# An antibody Fv against a DinI family protein

The target is a DinI family protein, a small bacterial protein. Its binding site spans helices, strands and connecting loops, and includes both nonpolar and polar side chains.

Target sequence: MRVEIMIDKEQKISQATLEALETELYRNLTPLYPKTAIRIRKGSANGIELTGLKLDEDKQRVMEIMQQVWEDDSWLH

Starting Fv: VH: QVQLVQSGAEVKKPGASVKVSCKAFGYTFTRYYIHWVRQAPGQGLEWVGWINPDSGDTKYAQKFQGRVTMTRDTSISTAYMELSRLRSDDTAVYYCARDSRFPLSLGFGVWGQGTMVTVSS VL: DIQMTQSPSSVSASVGDRVTIACRASQDIGIMLNWYQQRPGKAPQLLIYAASILQSGVPSRFSGSGSGTDFTLTINSLQPEDFATYYCQQSLKSPLTFGGGTKLEIK

Structure prediction before any mutation:
């Protein structure tokens, strides 16, 4: 599974915060999807792309896990 | 419980300014963007802008640029939106809303109750 | 700016009906599309984010589909509490823009 995340540069989120998000996503996704690759970058728009999943139920589960990660503030700082 | 509580209704004359407050409860205020969205009577929703309460950074919709200022006071977990040089077509309910924290605008999951601002001569 | 177009602007339906609301973006927004419900006199509430993912606490009779430019909100087995106005909203980039709304009325 591959997760591509683009974050709009205008939101000015620090690199340290993006690294913490990446780490937490790996921690929550690799138990279910061991070959997960995550890339988070800044760009001109927001975006999420999931590839390497064949079932719609897996795509939905991954999106729910990602939402839980960024709704949880325990991993930041 | 997570909630946003806004200041009370305002009646203003054309040319005045209004400052609406939005106090956050039940979560870490600096971890989530606050958006402001307005709704004129009988009309749809219109995005005004966002503030990052951690940094104070803001982004405004072009039509409000130069008339809107968004600020916050982290010591009391409160966001503010000030709109100046009011016109009658600024009459609306103004909402604050909390965005998802990361990677950003995957929806506004928590909304304030709204603040009616009426601009009339 | 990304324009969001909803159709229909209003719909009358009966309890138990299946209702479909369309939303179209002026450019490809991937899955960066949210749906809100607004009951009269109340603030909007998030129903669906990322085109198809139900917000916590939203009944399973709501579903979302689509990607790119064309999106659909479906309400199966309409309930009395579902009579409201529904808005789509793109979250790809600023300015964040909403559709014009679809008012769902009881027949």
């Amino acid at each position: 599974m591959r997760v591509e995340i683009m974050i709009d540069k205008e939101q000015k989120i620090s690199q340290a915060t993006l690294e913490a998000l990446e780490t937490e996503l790996y921690r929550n996704l690799t138990p279910l999807y061991p070959k997960t690759a995550i890339r988070i970058r800044k760009g001109s728009a927001n975006g999420i792309e999931l590839t390497g999943l064949k079932l719609d139920e897996d795509k939905q589960r991954v999106m729910e896990i990602m939402q839980q990660v960024w709704e949880d503030d325990s991993w930041l700082h | 419980q997570v909630q946003l509580v806004q200041s009370g209704a305002e009646v203003k004359k054309p040319g005045a300014s209004v400052k609406v407050s939005c106090k956050a409860f039940g979560y870490t205020f600096t971890r989530y963007y606050i958006h402001w969205v307005r709704q004129a009577p009988g009309q749809g929703l219109e995005w005004v802008g966002w503030i990052n309460p951690d940094s104070g950074d803001t982004k405004y919709a072009q039509k409000f640029q130069g008339r809107v200022t968004m600020t916050r006071d982290t010591s009391i977990s409160t966001a503010y939106m000030e709109l100046s040089r009011l016109r009658s077509d600024d009459t609306a309910v103004y909402y604050c809303a909390r965005d998802s924290r990361f990677p950003l605008s995957l929806g506004f999951g928590v909304w304030g109750q709204g603040t009616m601002v009426t601009v009339s001569s | 700016d990304i324009q969001m177009t909803q159709s229909p602007s209003s719909v009358s339906a009966s309890v138990g009906d299946r209702v479909t609301i369309a939303c179209r973006a002026s450019q490809d927004i991937g899955i960066m599309l949210n749906w809100y419900q607004q009951r009269p006199g109340k603030a909007p509430q998030l129903l669906i984010y990322a085109a198809s993912i139900l917000q916590s606490g939203v009944p399973s009779r709501f579903s979302g589909s689509g990607s790119g430019t064309d999106f659909t909100l479906t309400i199966n087995s309409l309930q009395p509490e579902d009579f409201a106005t529904y808005y789509c909203q793109q979250s790809l980039k600023s300015p964040l823009t909403f559709g014009g709304g679809t008012k769902l009325e009881i027949k």

Every structure and binding outcome here is a computed prediction, with no experiment behind it. Each mutant is compared with the parent, the best design so far. Binder residues are marked heavy or light and numbered sequentially along each chain.

## Around the target's Gln11

What happens with heavy W50N/D57S, where the tryptophan rests against target Gln11 and the aspartate grazes Lys12? Predicted binding is about unchanged, and the parent stays. Neither new residue keeps a steady contact, which suggests that these CDR-H2 side chains contribute little.

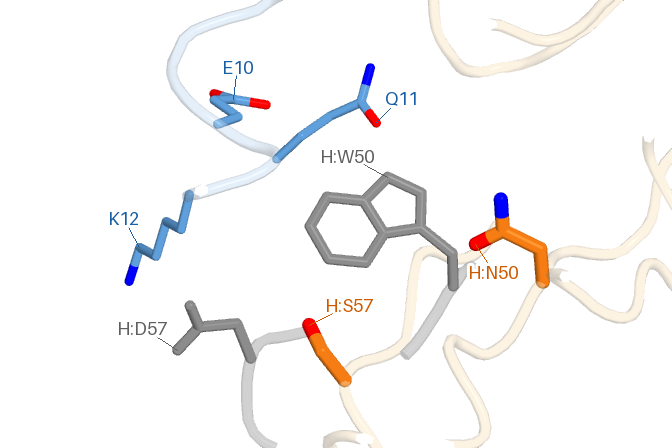
Heavy W50N/D57S near target Glu10, Gln11 and Lys12, with old side chains gray, new ones orange and target residues blue. In every panel, a dashed line is a polar contact in that particular model; only those that persist from model to model count as bonds in the text.

Heavy Tyr33 lies against target Gln11 and hydrogen-bonds to its backbone, while light Ser52 brushes target Gln60. How does heavy Y33A with light S52R fare? The pair is predicted to be harmless but is not kept. The alanine loses contact, and the arginine only skims target Lys59 and Gln60. Heavy Asn52 takes over the backbone hydrogen bond, perhaps compensating.

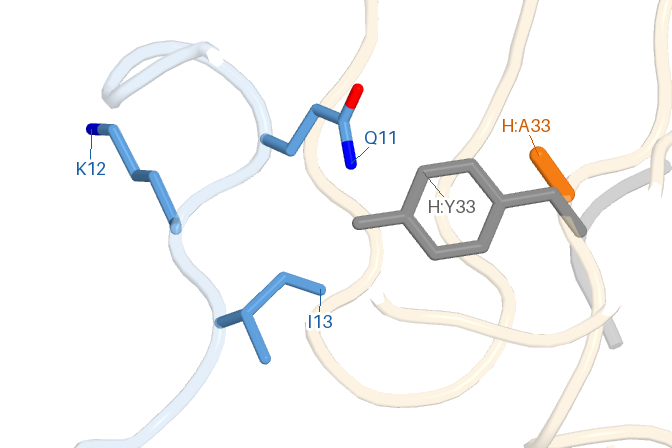
Heavy Y33A beside target Gln11, Lys12 and Ile13.

## The light chain and CDR-H3

Light Leu92 touches target Ala45 and shares a backbone hydrogen bond with Asn46. What does light L92Y do? Predicted binding is greatly improved, and this mutant becomes the parent. Tyrosine keeps both interactions and also lies against target Asn46. Its flat ring probably covers this loop better than leucine does, although CDR-H3 contacts shift too.

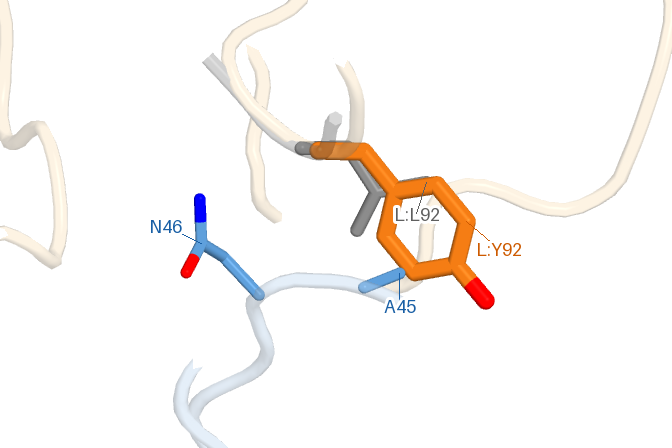
Light L92Y beside target Ala45 and Asn46.

Heavy Ser100 grazes target Trp70, and light Tyr49 sits against target Met63. What follows from heavy S100M with light Y49W? Predicted binding is essentially unchanged, so neither is retained. The methionine meets target Trp70 and Glu71, and the tryptophan spans Met63 and Gln67. Added contact evidently does not guarantee a gain.

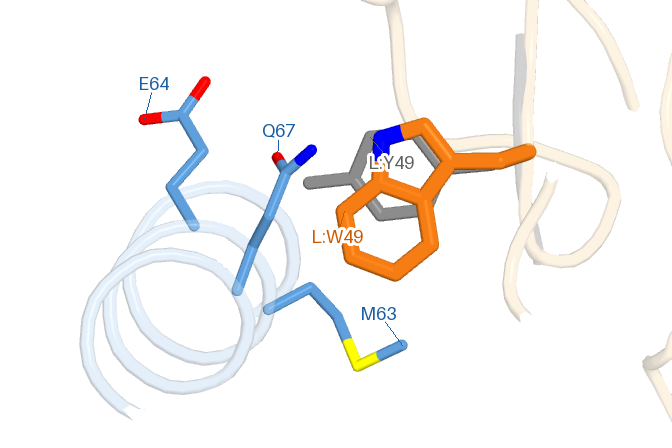
Light Y49W near target Met63, Glu64 and Gln67.

What about heavy S100R/R101S, replacing that same serine and an arginine that leans on target Leu76? This mutant is expected to bind much like the parent, which stays. The new arginine contacts target Gln67 and forms a salt bridge with Glu71, while the new serine meets Trp70. Heavy Phe102 loses contact with target Trp70 and Trp75, possibly offsetting those additions.

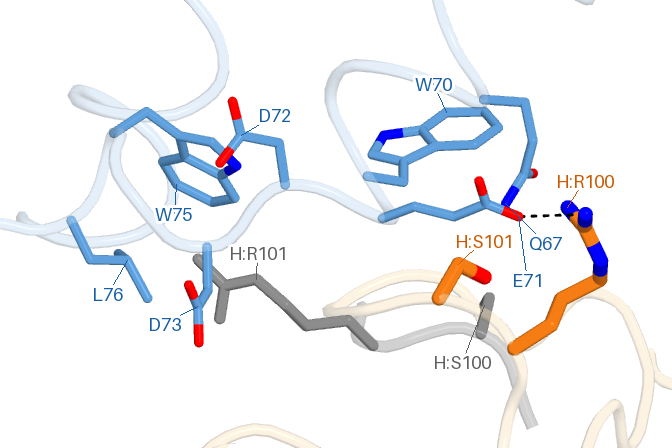
Heavy S100R/R101S among target Gln67, Trp70, Glu71 and Leu76.

Heavy Phe102 nestles among target Thr17, Leu21, Trp70 and Trp75, and light Tyr92 covers target Ala45 and Asn46. How does heavy F102M with light Y92V compare? Predicted binding is reduced, and the mutant is dropped. Methionine only brushes target Trp70, while valine retains just the backbone hydrogen bond. Lost aromatic packing is the likely cause, but the cost cannot be divided between the two sites.

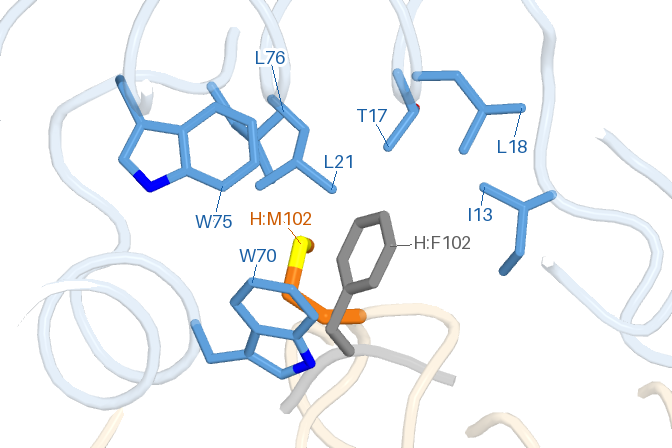
Heavy F102M among target Ile13, Thr17, Leu21, Trp70 and Trp75.

Heavy Tyr32 touches target Glu71 and hydrogen-bonds to its backbone, while heavy Leu104 contacts target Ile5, Asn46, Gly47, Ile48 and Trp70. What comes of heavy Y32W/L104F? Predicted binding stays about level, and the parent is retained. Tryptophan still touches target Glu71, without the hydrogen bond, and phenylalanine meets Ile5, Ile7, Ile48 and Trp70. Both sites seem to tolerate more nonpolar bulk.

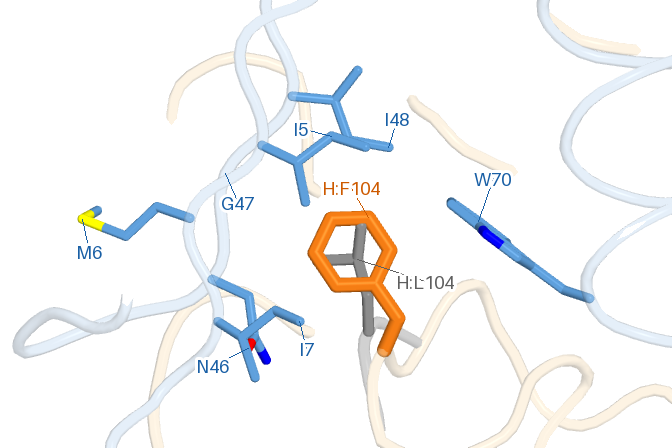
Heavy L104F near target Ile5, Ile7, Ile48 and Trp70.

Heavy Arg101 leans on target Leu76, whereas heavy Ser105 has no steady partner. What is the effect of heavy R101S/S105F? The mutant is expected to be a stronger binder and becomes the parent. The new serine touches target Trp70, and the phenylalanine covers Gln11, which also gains a hydrogen bond with heavy Tyr33. Since heavy R101S brought no gain in its earlier pairing, the ring is the likelier contributor, though neither mutation is tested alone.

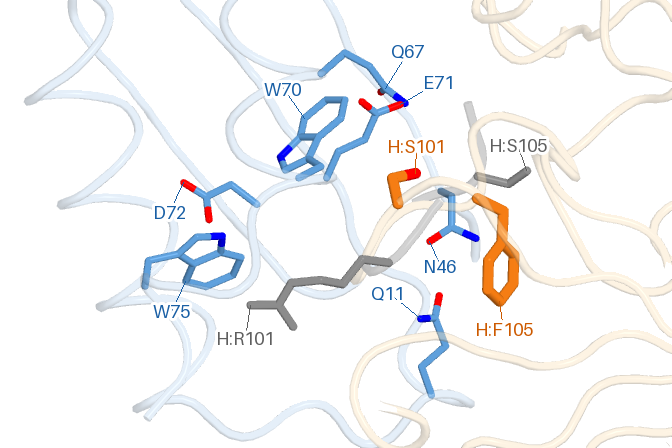
Heavy R101S/S105F with target Gln11, Asn46, Trp70 and Trp75.

With heavy Phe105 on target Gln11, and light Tyr92 touching target Ala45 and bonded to the Asn46 backbone, what does heavy F105Y with light Y92F change? The exchange is predicted to be harmless, and the parent stays. Both rings keep those interactions and add contact with target Asn46. At either position, the ring probably matters more than the hydroxyl.

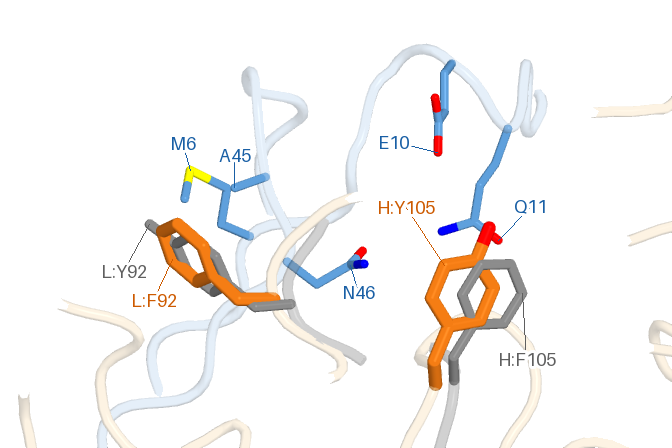
Heavy F105Y and light Y92F near target Gln11, Ala45 and Asn46.

Heavy Leu104 now lies among target Ile5, Ile7, Asn46, Ile48 and Trp70. How does heavy L104D fare alongside the same light Y92F? This mutant is expected to be a weaker binder and is set aside. Aspartate loses the packing and makes only a hydrogen bond from its backbone to target Gln11, while light Phe92 preserves the tyrosine's contacts. Because light Y92F was tolerated before, placing a charge against a hydrophobic patch is the probable cause.

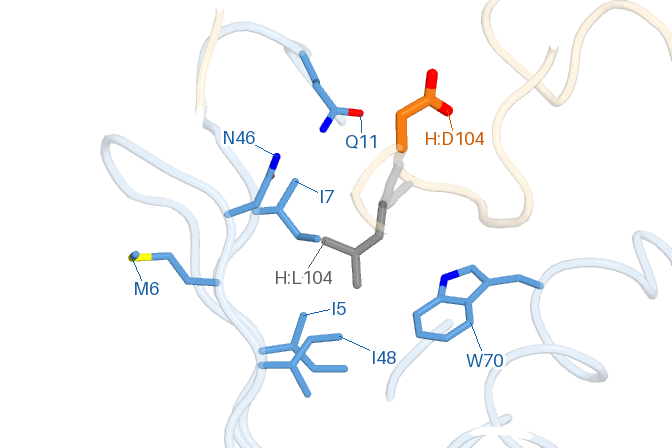
Heavy L104D near target Ile5, Ile7, Gln11, Ile48 and Trp70.

## Along the target helix from Lys59 to Glu71

Heavy Tyr32 hydrogen-bonds to the backbone of target Glu71, and light Ile53 rests on target Gln60 and Met63. What does heavy Y32F with light I53F bring? Predicted binding is improved, and both mutations carry forward. Heavy Phe32 trades the hydrogen bond for packing against target Trp70 and Glu71, while light Phe53 extends its reach to target Lys59. Broader coverage at either end of the helix could explain the gain.

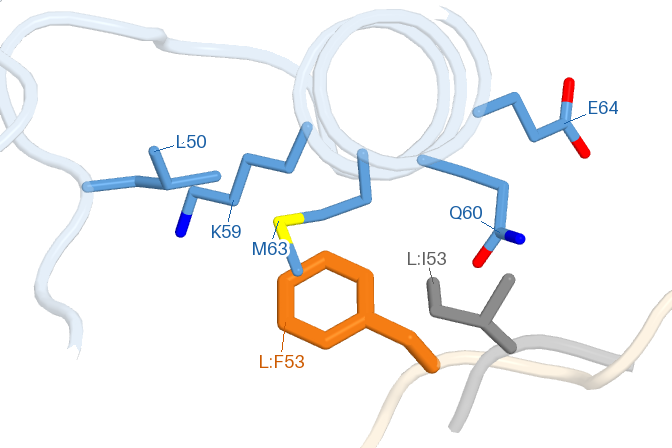
Light I53F beside target Leu50, Lys59, Gln60 and Met63.

Heavy Ser100 skims target Gln67, Trp70 and Glu71, and light Leu33 makes no steady target contact. Does heavy S100L with light L33V make a difference? The pair is predicted to be helpful and joins the parent. Yet the new leucine only grazes target Gln67 and Trp70, and the valine has no steady partner. Other contacts shift, with heavy Phe102 gaining target Trp75 and losing Thr17, but they do not clearly explain the result.

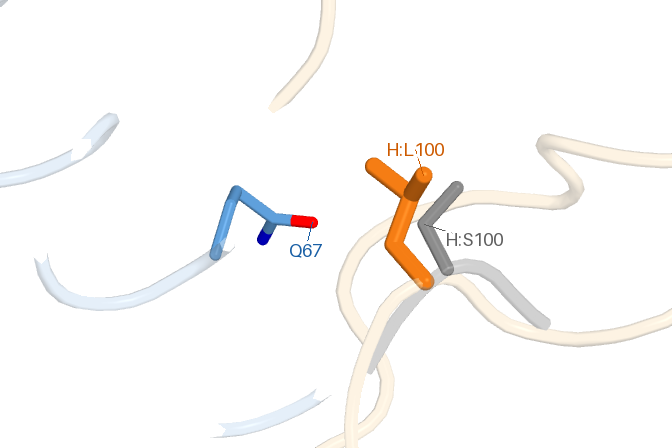
Heavy S100L beside target Gln67.

What happens when heavy L100R replaces that lightly engaged leucine and light I31T replaces an isoleucine lying on target Ile48? Predicted binding is roughly unchanged, so the parent stands. Arginine hydrogen-bonds to target Gln67, while threonine scarcely reaches Ile48. New polar contacts may balance lost packing, or both positions may simply be permissive.

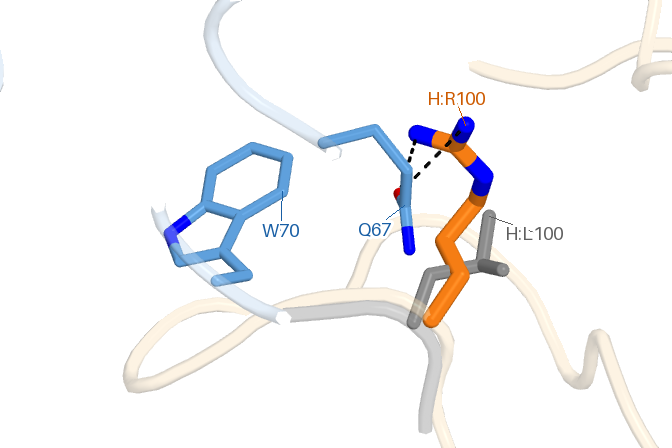
Heavy L100R near target Gln67 and Trp70.

Heavy Phe32 presses against target Trp70 and Glu71. How does heavy F32S fare? The mutation is predicted to be harmful and is not kept. Serine makes no steady target contact. As tyrosine, tryptophan and phenylalanine are all accommodated here, a large ring seems to supply the reach that serine lacks.

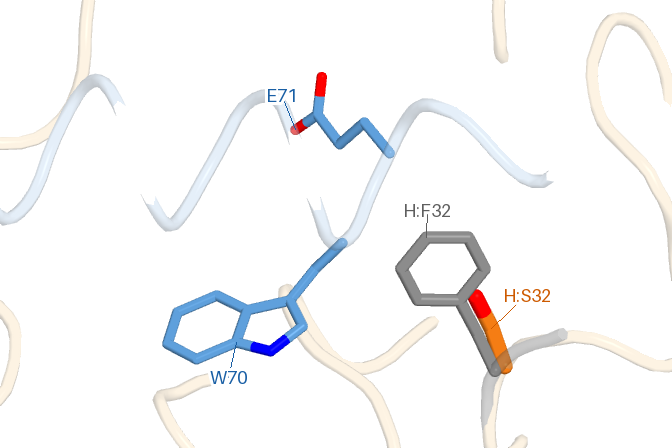
Heavy F32S beside target Trp70 and Glu71.

Heavy Arg98 forms a salt bridge with target Glu71, and heavy Phe105 covers target Gln11. What results from heavy R98Y/F105V? Predicted binding is reduced, leaving the parent in place. Tyrosine finds no steady partner, and valine only brushes target Gln11 and Asn46. The lost charge pair, the lost ring or both may be responsible.

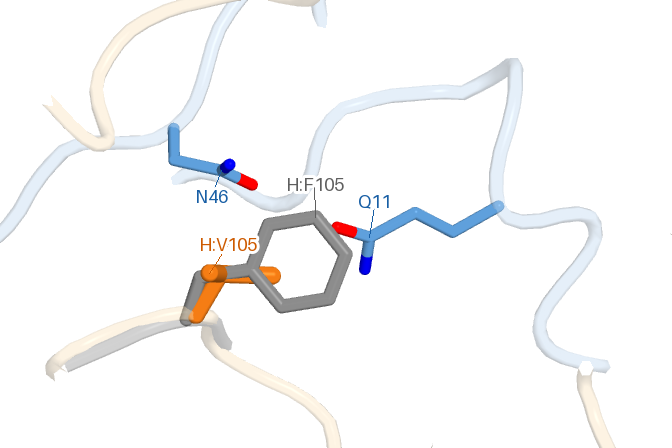
Heavy F105V near target Gln11 and Asn46.

## The whole interface

The best design carries heavy Y32F/S100L/R101S/S105F and light L33V/I53F/L92Y. It is expected to be a much stronger binder than the starting Fv, and its interface is modelled with confidence.

Final Fv: VH: QVQLVQSGAEVKKPGASVKVSCKAFGYTFTRFYIHWVRQAPGQGLEWVGWINPDSGDTKYAQKFQGRVTMTRDTSISTAYMELSRLRSDDTAVYYCARDLSFPLFLGFGVWGQGTMVTVSS VL: DIQMTQSPSSVSASVGDRVTIACRASQDIGIMVNWYQQRPGKAPQLLIYAASFLQSGVPSRFSGSGSGTDFTLTINSLQPEDFATYYCQQSYKSPLTFGGGTKLEIK

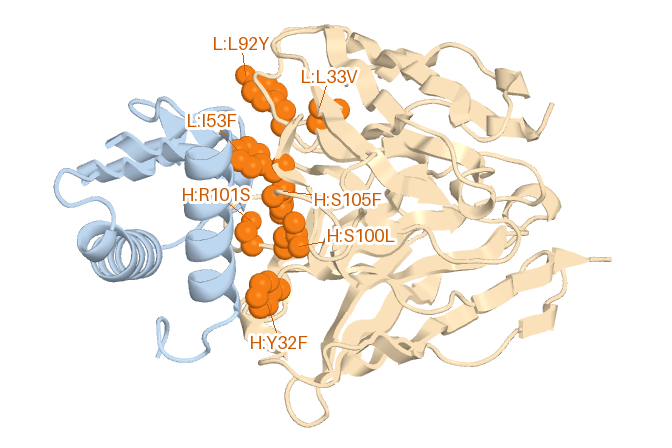
The final complex, with the target pale blue, the binder pale orange and side chains that differ from the start as orange spheres.

Against this target, the predictions favor a nonpolar CDR-H3 tip surrounded by aromatic rings. At the center, heavy Phe102 meets target Ile13, Trp75 and Leu76, heavy Pro103 meets target Ile7 and Ile13, and leucine or phenylalanine at heavy 104 covers target Ile5, Ile7 and Ile48.

The clearest preferences are for a ring at light 92, over target Ala45 and Asn46, and another at heavy 32, beside target Trp70 and Glu71. Paired mutations also suggest rings at heavy 105 and light 53, and keeping heavy Arg98 opposite target Glu71. Heavy 33, 50, 57 and 100 appear more forgiving. The predictions argue against aspartate at heavy 104 and serine at heavy 32 and, less certainly, against giving up the rings at heavy 102, heavy 105 and light 92.